A tyrosine on a helix, with an alanine beside it and another a turn away, marks a largely nonpolar patch on the plasmid maintenance system killer protein of an unclassified Aureimonas. That patch is the site for the nanobody designed here.

Target: MDIASIRHKALQDFAQTGRSKGLPGNLVGRLRNMLAYLNAIVTTEELKLPPNFGAHQLGGDRAGIWSLTLTKNWRMTFCINEALEIEDLDLEDYH

Starting nanobody: DVQLQASGGGSVQAGGSLRLSCVASQNLSDFSSVGWYRQVPGSQRERVALIWRTIIFYAGSVEGRFTISRDNAKNSIYLQMNNLKPEDSAVYYCRAQTLLYYWGQGTQVTVSS

This is the structural model for those sequences.
Amino acid sequence: MDIASIRHKALQDFAQTGRSKGLPGNLVGRLRNMLAYLNAIVTTEELKLPPNFGAHQLGGDRAGIWSLTLTKNWRMTFCINEALEIEDLDLEDYH
Amino acid sequence: DVQLQASGGGSVQAGGSLRLSCVASQNLSDFSSVGWYRQVPGSQRERVALIWRTIIFYAGSVEGRFTISRDNAKNSIYLQMNNLKPEDSAVYYCRAQTLLYYWGQGTQVTVSS
């Protein structure tokens, strides 16, 4: 699934260059695997296949936004557009 | 620098079998995903089979006929293609992913009716 935009600057640099500066060091391996997965999938239903991702859509004012669990305190969030592209990929601290 | 060398393509009659191989220049455990893609002229490259960690994906058109596997000791990724159909004719590419995508050279598969 194509990643059309990334909101988090350090995550954008990481995805484009492999440089992990500005990212929590304990997340780098998980981010690498999760980014590889998002790029490799073709359908929205495949988001739910990894058992540890906790893939779900948010509600309320954030309805339709997808959330994946990186750790207890960190989430990766994004939208999927009508062309099945990932948009506004972001890294959120839930502490 | 990651290099992938794909081989095993060729010409077969419909109903036949081929096994594609792809040798990586480093340990397969270094990759988040490894897989096979194919492309016919005038079409976009499509995912045929993928291993992401322990999860395996197949395109619906090849499910039950193709098997992806890997041998970490040989740094090799395989695609066993059984009961081949003319629609399977394409250039097949192996791909490995860390942070970047690494593509092998294509190997041609031609299935005669």

All structures and outcomes below are computed, with each verdict coming from a modelled interface and none from an experiment.

In the starting model, the nanobody's CDR2 residues Trp52 and Phe57 lie against that tyrosine, the target's Tyr37. CDR1 meets target Asn33, CDR3 reaches target Asn39 and Phe14, and framework Arg47 forms a salt bridge with target Glu46. Each candidate mutates the current lead, the best nanobody so far.

What happens with glycine in place of Tyr101 in CDR3?

Prediction: The candidate is a poorer predicted binder. Tyr101 rests against target Asn39 and hydrogen-bonds to it. Glycine has no side chain to do either, and the complex can no longer be modelled reliably.

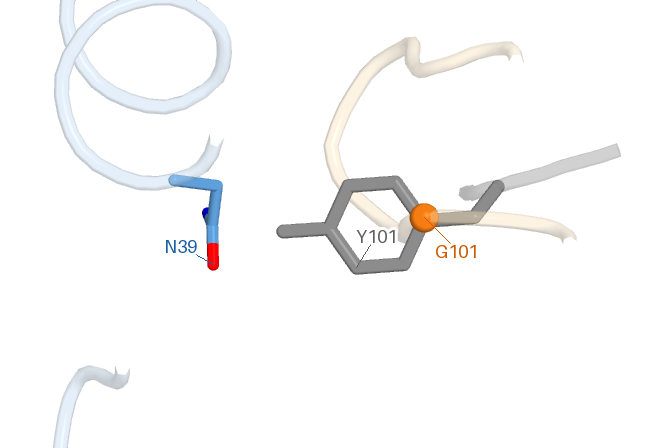
Glycine (new, orange) in place of Tyr101 (old, gray), beside target Asn39 (blue). The close-ups each come from a single predicted structure, whose polar contacts are dashed; only those that persist from model to model count as bonds in the text.

How about alanine in place of Gln97, in the same loop?

Prediction: The calculation disfavors it. Gln97 lies against target Ala36, which the shorter alanine may struggle to reach, though no dependable structure emerges to show this.

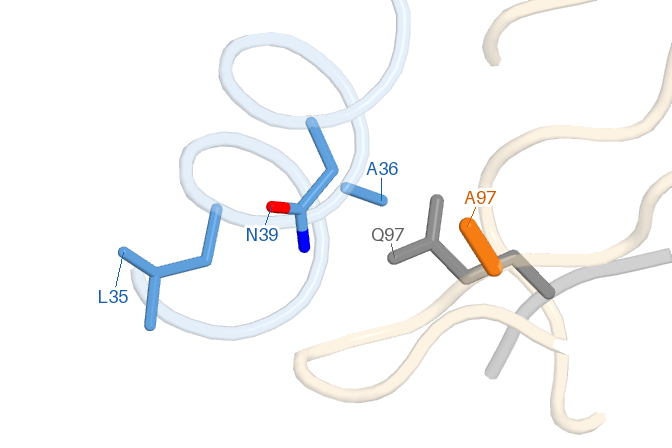
Alanine in place of Gln97, near target Leu35, Ala36 and Asn39.

What does serine in place of Tyr101 do?

Prediction: The predicted effect is negative, and the binder's placement is uncertain. Serine keeps a hydroxyl but, like glycine, lacks the ring, suggesting that tyrosine's reach and bulk matter near target Asn39.

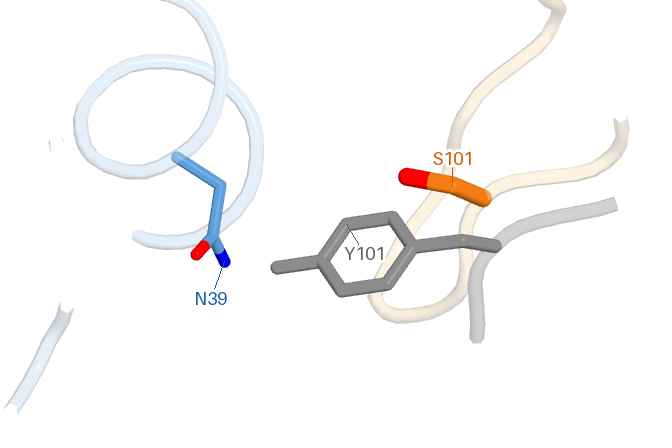
Serine in place of Tyr101, beside target Asn39.

Over in CDR1, how does arginine in place of Ser32 fare?

Prediction: It is predicted to be severely damaging. The small serine hydrogen-bonds to target Asn33. A long, positive side chain could crowd that spot or repel the target's Arg32, but the model is too uncertain to tell.

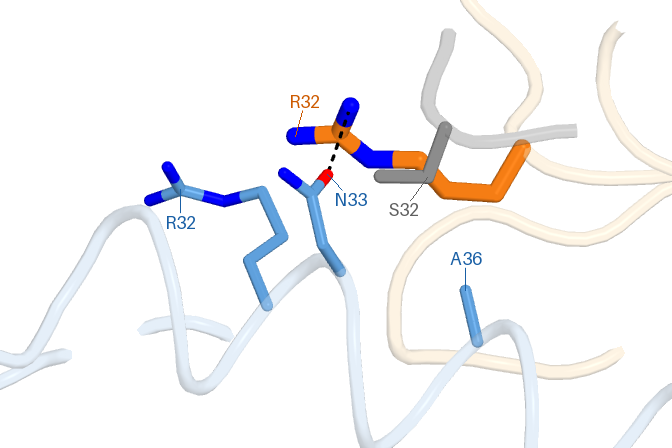
Arginine in place of Ser32, facing target Arg32, Asn33 and Ala36.

What about glutamine in place of Ser32, serine in place of Thr98 and lysine in place of Leu100?

Prediction: The combination is computed to be unfavorable, so the starting design remains the current lead. In CDR3, Thr98 only grazes target Arg32 and Ala36, as Leu100 does target Gln16. With three mutations and no trustworthy complex, none can be singled out.

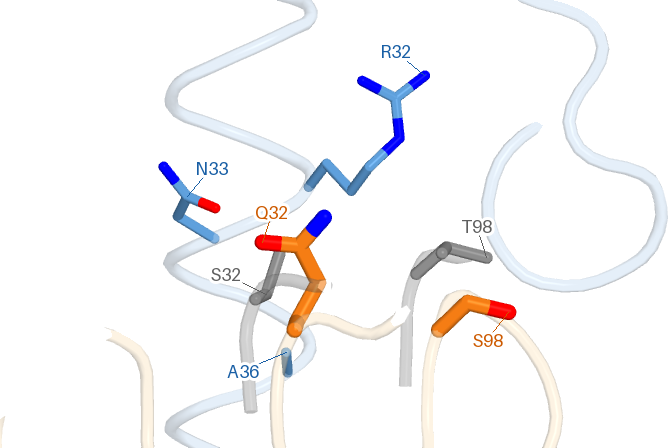
Glutamine in place of Ser32 and serine in place of Thr98, near target Arg32, Asn33 and Ala36.

And glutamine in place of Ser32, valine in place of Ser33 and serine in place of Thr98?

Prediction: This is a better predicted binder, and all three mutations carry forward. Gln32 trades serine's hydrogen bond for packing against target Arg32, Asn33 and Ala36. Val33 covers target Ala36 and Ala40, where Ser33 made no lasting contact, while Ser98 stays peripheral. Binder Gln97 also takes over from Tyr101 in hydrogen-bonding to target Asn39.

Valine's nonpolar branches plausibly suit the two alanine methyl groups. However, this candidate also retains Leu100, unlike the previous one, so valine's contribution is not isolated.

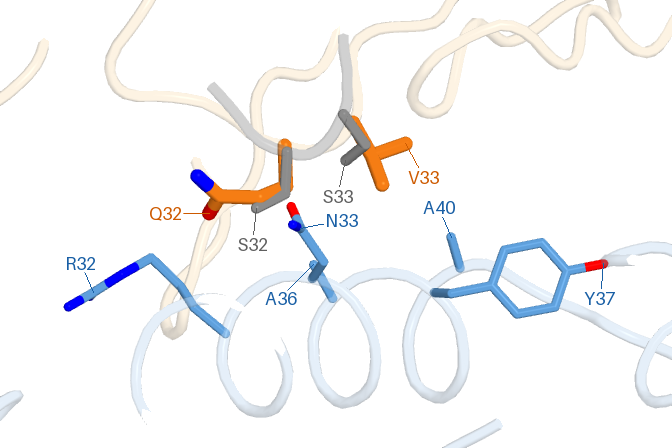
Glutamine in place of Ser32 and valine in place of Ser33, along target Arg32, Asn33, Ala36 and Ala40.

What comes of glycine in place of Leu50, arginine in place of Ile55 and aspartate in place of Ser98?

Prediction: The set is disfavored by the calculation. In CDR2, Gly50 loses a faint contact with target Ala40, and Arg55 leans on target Leu49 where isoleucine met Pro50. Asp98 gains a salt bridge to target Arg32, but the binder loses Arg47's salt bridge and Trp52's hydrogen bond to the target backbone, which may outweigh it.

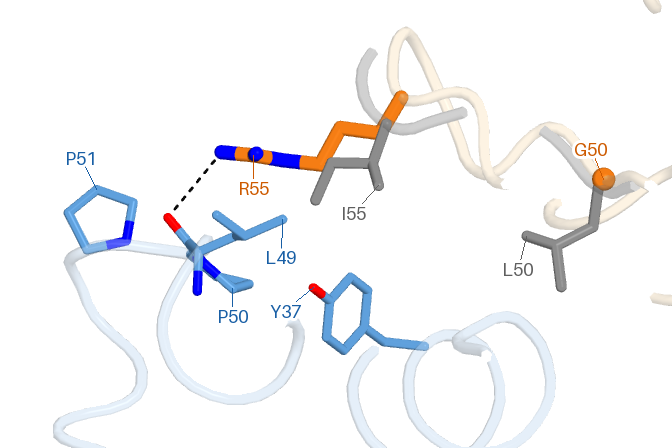
Arginine in place of Ile55 and glycine in place of Leu50, near target Tyr37, Leu49 and Pro50, with the old binder overlaid on the new pose.

How does methionine in place of Phe57 perform in CDR2?

Prediction: It is strongly favored by the calculation and joins the current lead. By this stage Phe57 merely brushes target Glu46, whereas Met57 nestles against target Tyr37, Glu46 and Leu49. A flexible nonpolar chain probably follows this surface better than a rigid ring.

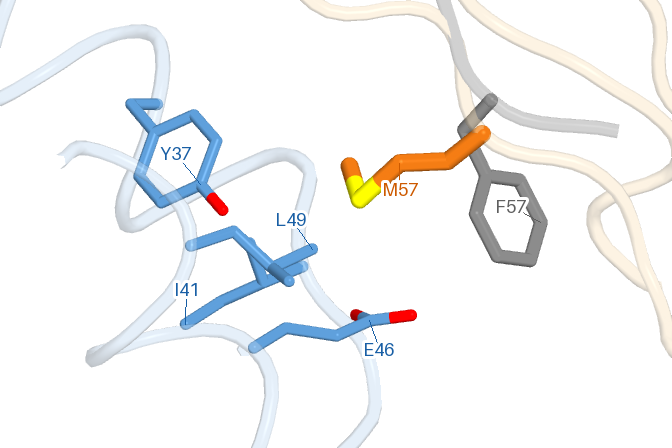
Methionine in place of Phe57, among target Tyr37, Ile41, Glu46 and Leu49.

What is the effect of asparagine in place of Arg53?

Prediction: It is predicted to be tolerated, without benefit, and is not kept. Either CDR2 side chain only skims target Asn33, and an added hydrogen bond from binder Trp52 to that residue makes no evident difference.

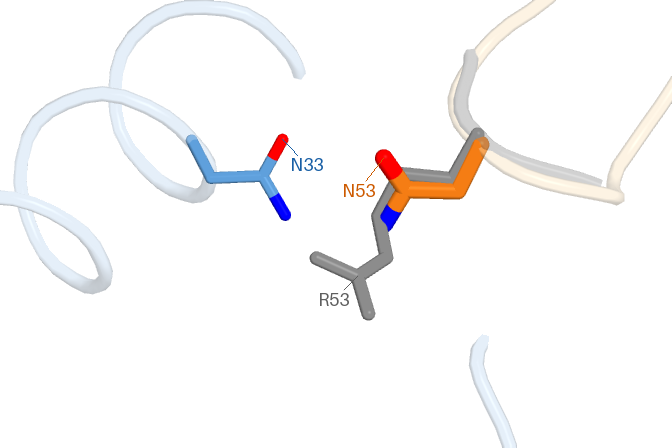
Asparagine in place of Arg53, beside target Asn33.

Next door, what about leucine in place of Trp52?

Prediction: The result is a far poorer predicted binder. Tryptophan spans target Asn33, Tyr37, Pro50 and Phe53 while hydrogen-bonding to the Asn33 backbone. Leucine is nonpolar too, but lacks the broad ring and its NH donor, which may explain why no convincing complex appears.

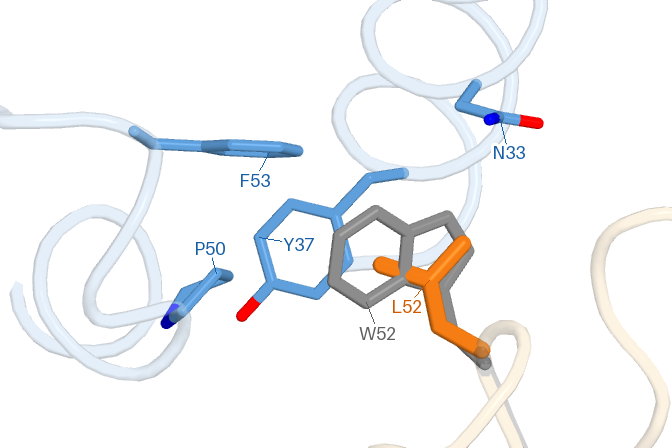
Leucine in place of Trp52, among target Asn33, Tyr37, Pro50 and Phe53.

How do phenylalanine in place of Leu50, valine in place of Ile55 and arginine in place of Ser98 fare together?

Prediction: Their predicted effect is strongly negative. The original residues meet target Ala40, Pro50 and, faintly, Ala36, respectively, while the new contacts cannot be assigned. Crowding by the ring, or repulsion between the arginine and target Arg32, is only a guess.

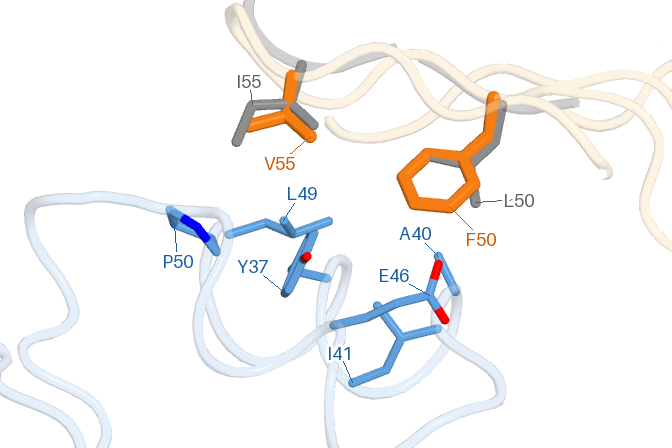
Phenylalanine in place of Leu50 and valine in place of Ile55, near target Tyr37, Ala40 and Pro50.

What follows from asparagine in place of Asp30 in CDR1?

Prediction: The computed effect is neutral, and the current lead stands. Neither residue keeps contact with the target, so this charge seems to matter little.

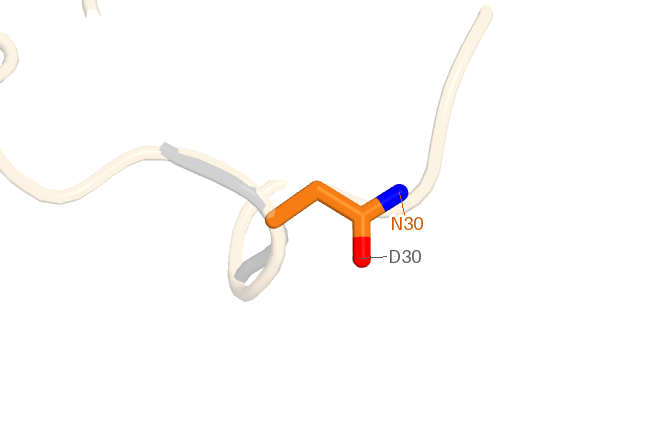
Asparagine in place of Asp30, with no target residue near enough to draw.

What about histidine in place of Met57?

Prediction: It is computed to be highly unfavorable. The contacts do not explain this, since histidine still meets target Tyr37, Glu46 and Leu49 and adds a hydrogen bond to Glu46. Like phenylalanine, it may simply be too rigid here.

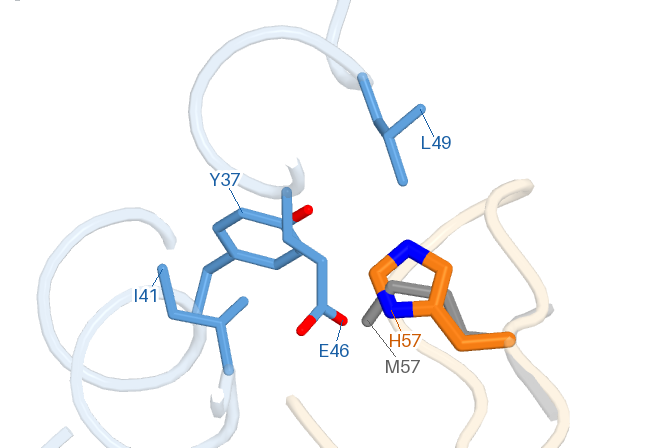
Histidine in place of Met57, among target Tyr37, Ile41, Glu46 and Leu49.

How does glutamate in place of Trp52 do?

Prediction: The calculation heavily disfavors it and finds no reliable arrangement. A charged carboxylate seems ill suited to the target's Tyr37, Pro50 and Phe53. Taken with leucine, this points to a need for tryptophan's large ring.

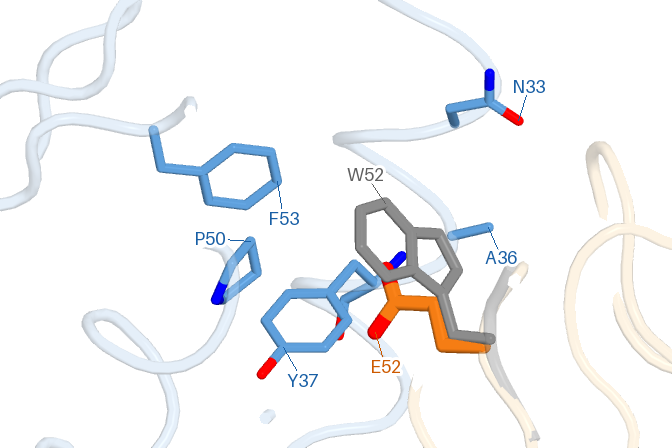
Glutamate in place of Trp52, overlaid on the earlier design's pose near target Asn33, Tyr37, Pro50 and Phe53.

What does alanine in place of Leu50 do?

Prediction: It is predicted to be advantageous and is kept. Leucine touches target Ala40, whereas alanine makes no stable contact. Elsewhere, binder Gln97 gains packing against target Ala36 and binder Leu99 leaves target Leu35. Less bulk may let the nanobody settle differently. The earlier glycine and phenylalanine came with other mutations, so neither tests that idea.

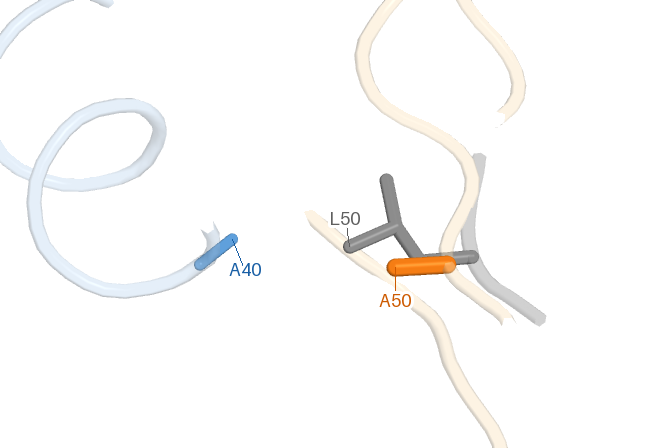
Alanine in place of Leu50, beside target Ala40.

And leucine in place of Ile55?

Prediction: Predicted binding is essentially unchanged, so isoleucine stays. Leucine adds target Tyr37 and Pro50 to the existing Leu49 contact, yet these similarly sized nonpolar residues appear interchangeable.

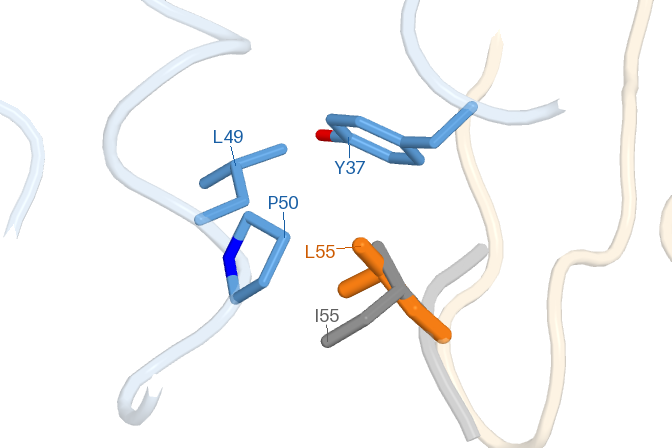
Leucine in place of Ile55, near target Tyr37, Leu49 and Pro50.

What happens with glutamate in place of Gln32, isoleucine in place of Val33 and tryptophan in place of Ile55?

Prediction: This candidate is a much poorer predicted binder. Glu32 adds a hydrogen bond to target Asn33, and Trp55 extends to target Pro50 and Pro51. But Ile33 loses target Ala36, Met57 loses target Leu49, and binder Arg95 no longer hydrogen-bonds to target Asn39. The bulkier residues may displace their neighbors.

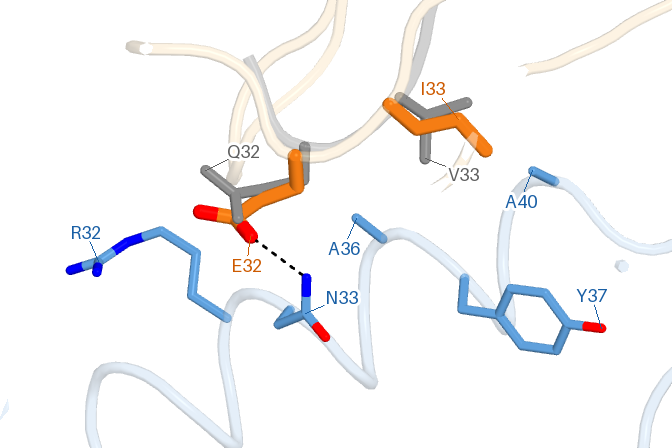
Glutamate in place of Gln32 and isoleucine in place of Val33, along target Arg32, Asn33, Ala36 and Ala40.

What about leucine in place of Val33, asparagine in place of Gln97 and phenylalanine in place of Leu99?

Prediction: Together they are predicted to be very damaging. Leu33 retains both target alanines, and Phe99 adds target Ala15 to leucine's contacts. The shorter Asn97, however, gives up the hydrogen bond to target Asn39, and binder Gln32 slips off target Arg32 and Ala36. A looser fit along the helix is plausible, though no single mutation can be blamed.

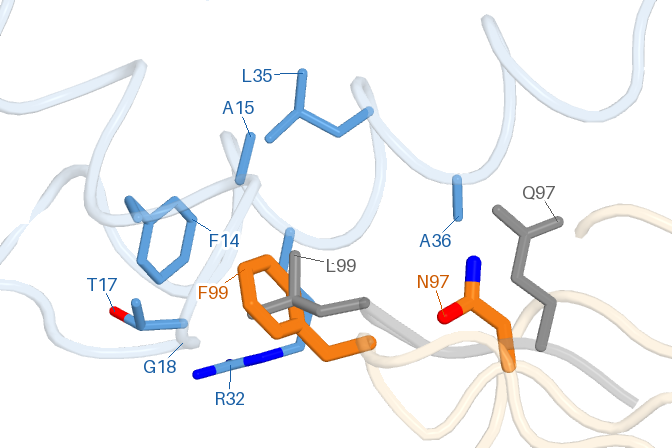
Phenylalanine in place of Leu99 and asparagine in place of Gln97, near target Phe14, Ala15, Arg32 and Ala36.

The best design overall carries Gln32, Val33, Ala50, Met57 and Ser98, and is a far better predicted binder than the start, with a confidently modelled interface.

Final nanobody: DVQLQASGGGSVQAGGSLRLSCVASQNLSDFQVVGWYRQVPGSQRERVAAIWRTIIMYAGSVEGRFTISRDNAKNSIYLQMNNLKPEDSAVYYCRAQSLLYYWGQGTQVTVSS

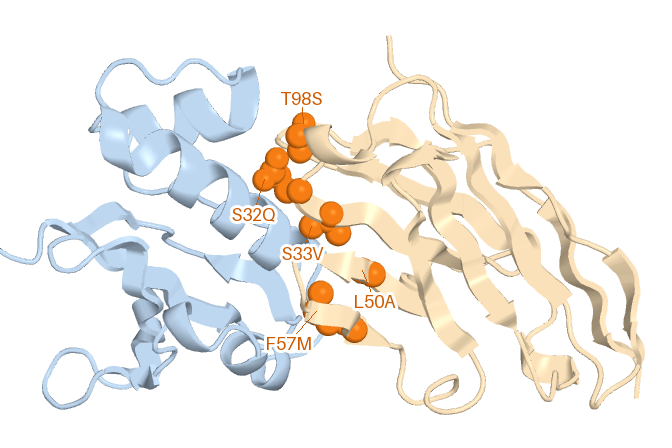
The final complex, with the target pale blue, the binder pale orange and the mutated side chains as orange spheres.

What does this target want? Around its Tyr37, the predictions favor a binder with tryptophan at 52, flexible methionine at 57 and a medium nonpolar residue at 55, along with a small alanine at 50. They favor binder Gln32 and Val33 along the helix bearing target Ala36 and Ala40, although these arrived as a group with Ser98. The binder's Arg95 and Gln97 supply hydrogen bonds to target Asn39, its Arg47 pairs with target Glu46, and its Leu99 covers target Phe14.

The predictions argue against replacing binder Trp52, shrinking Gln97 or Tyr101, putting arginine at 32, or putting a ring at 57. They also caution against chasing an extra hydrogen bond or salt bridge, since several candidates gain one and still fare worse.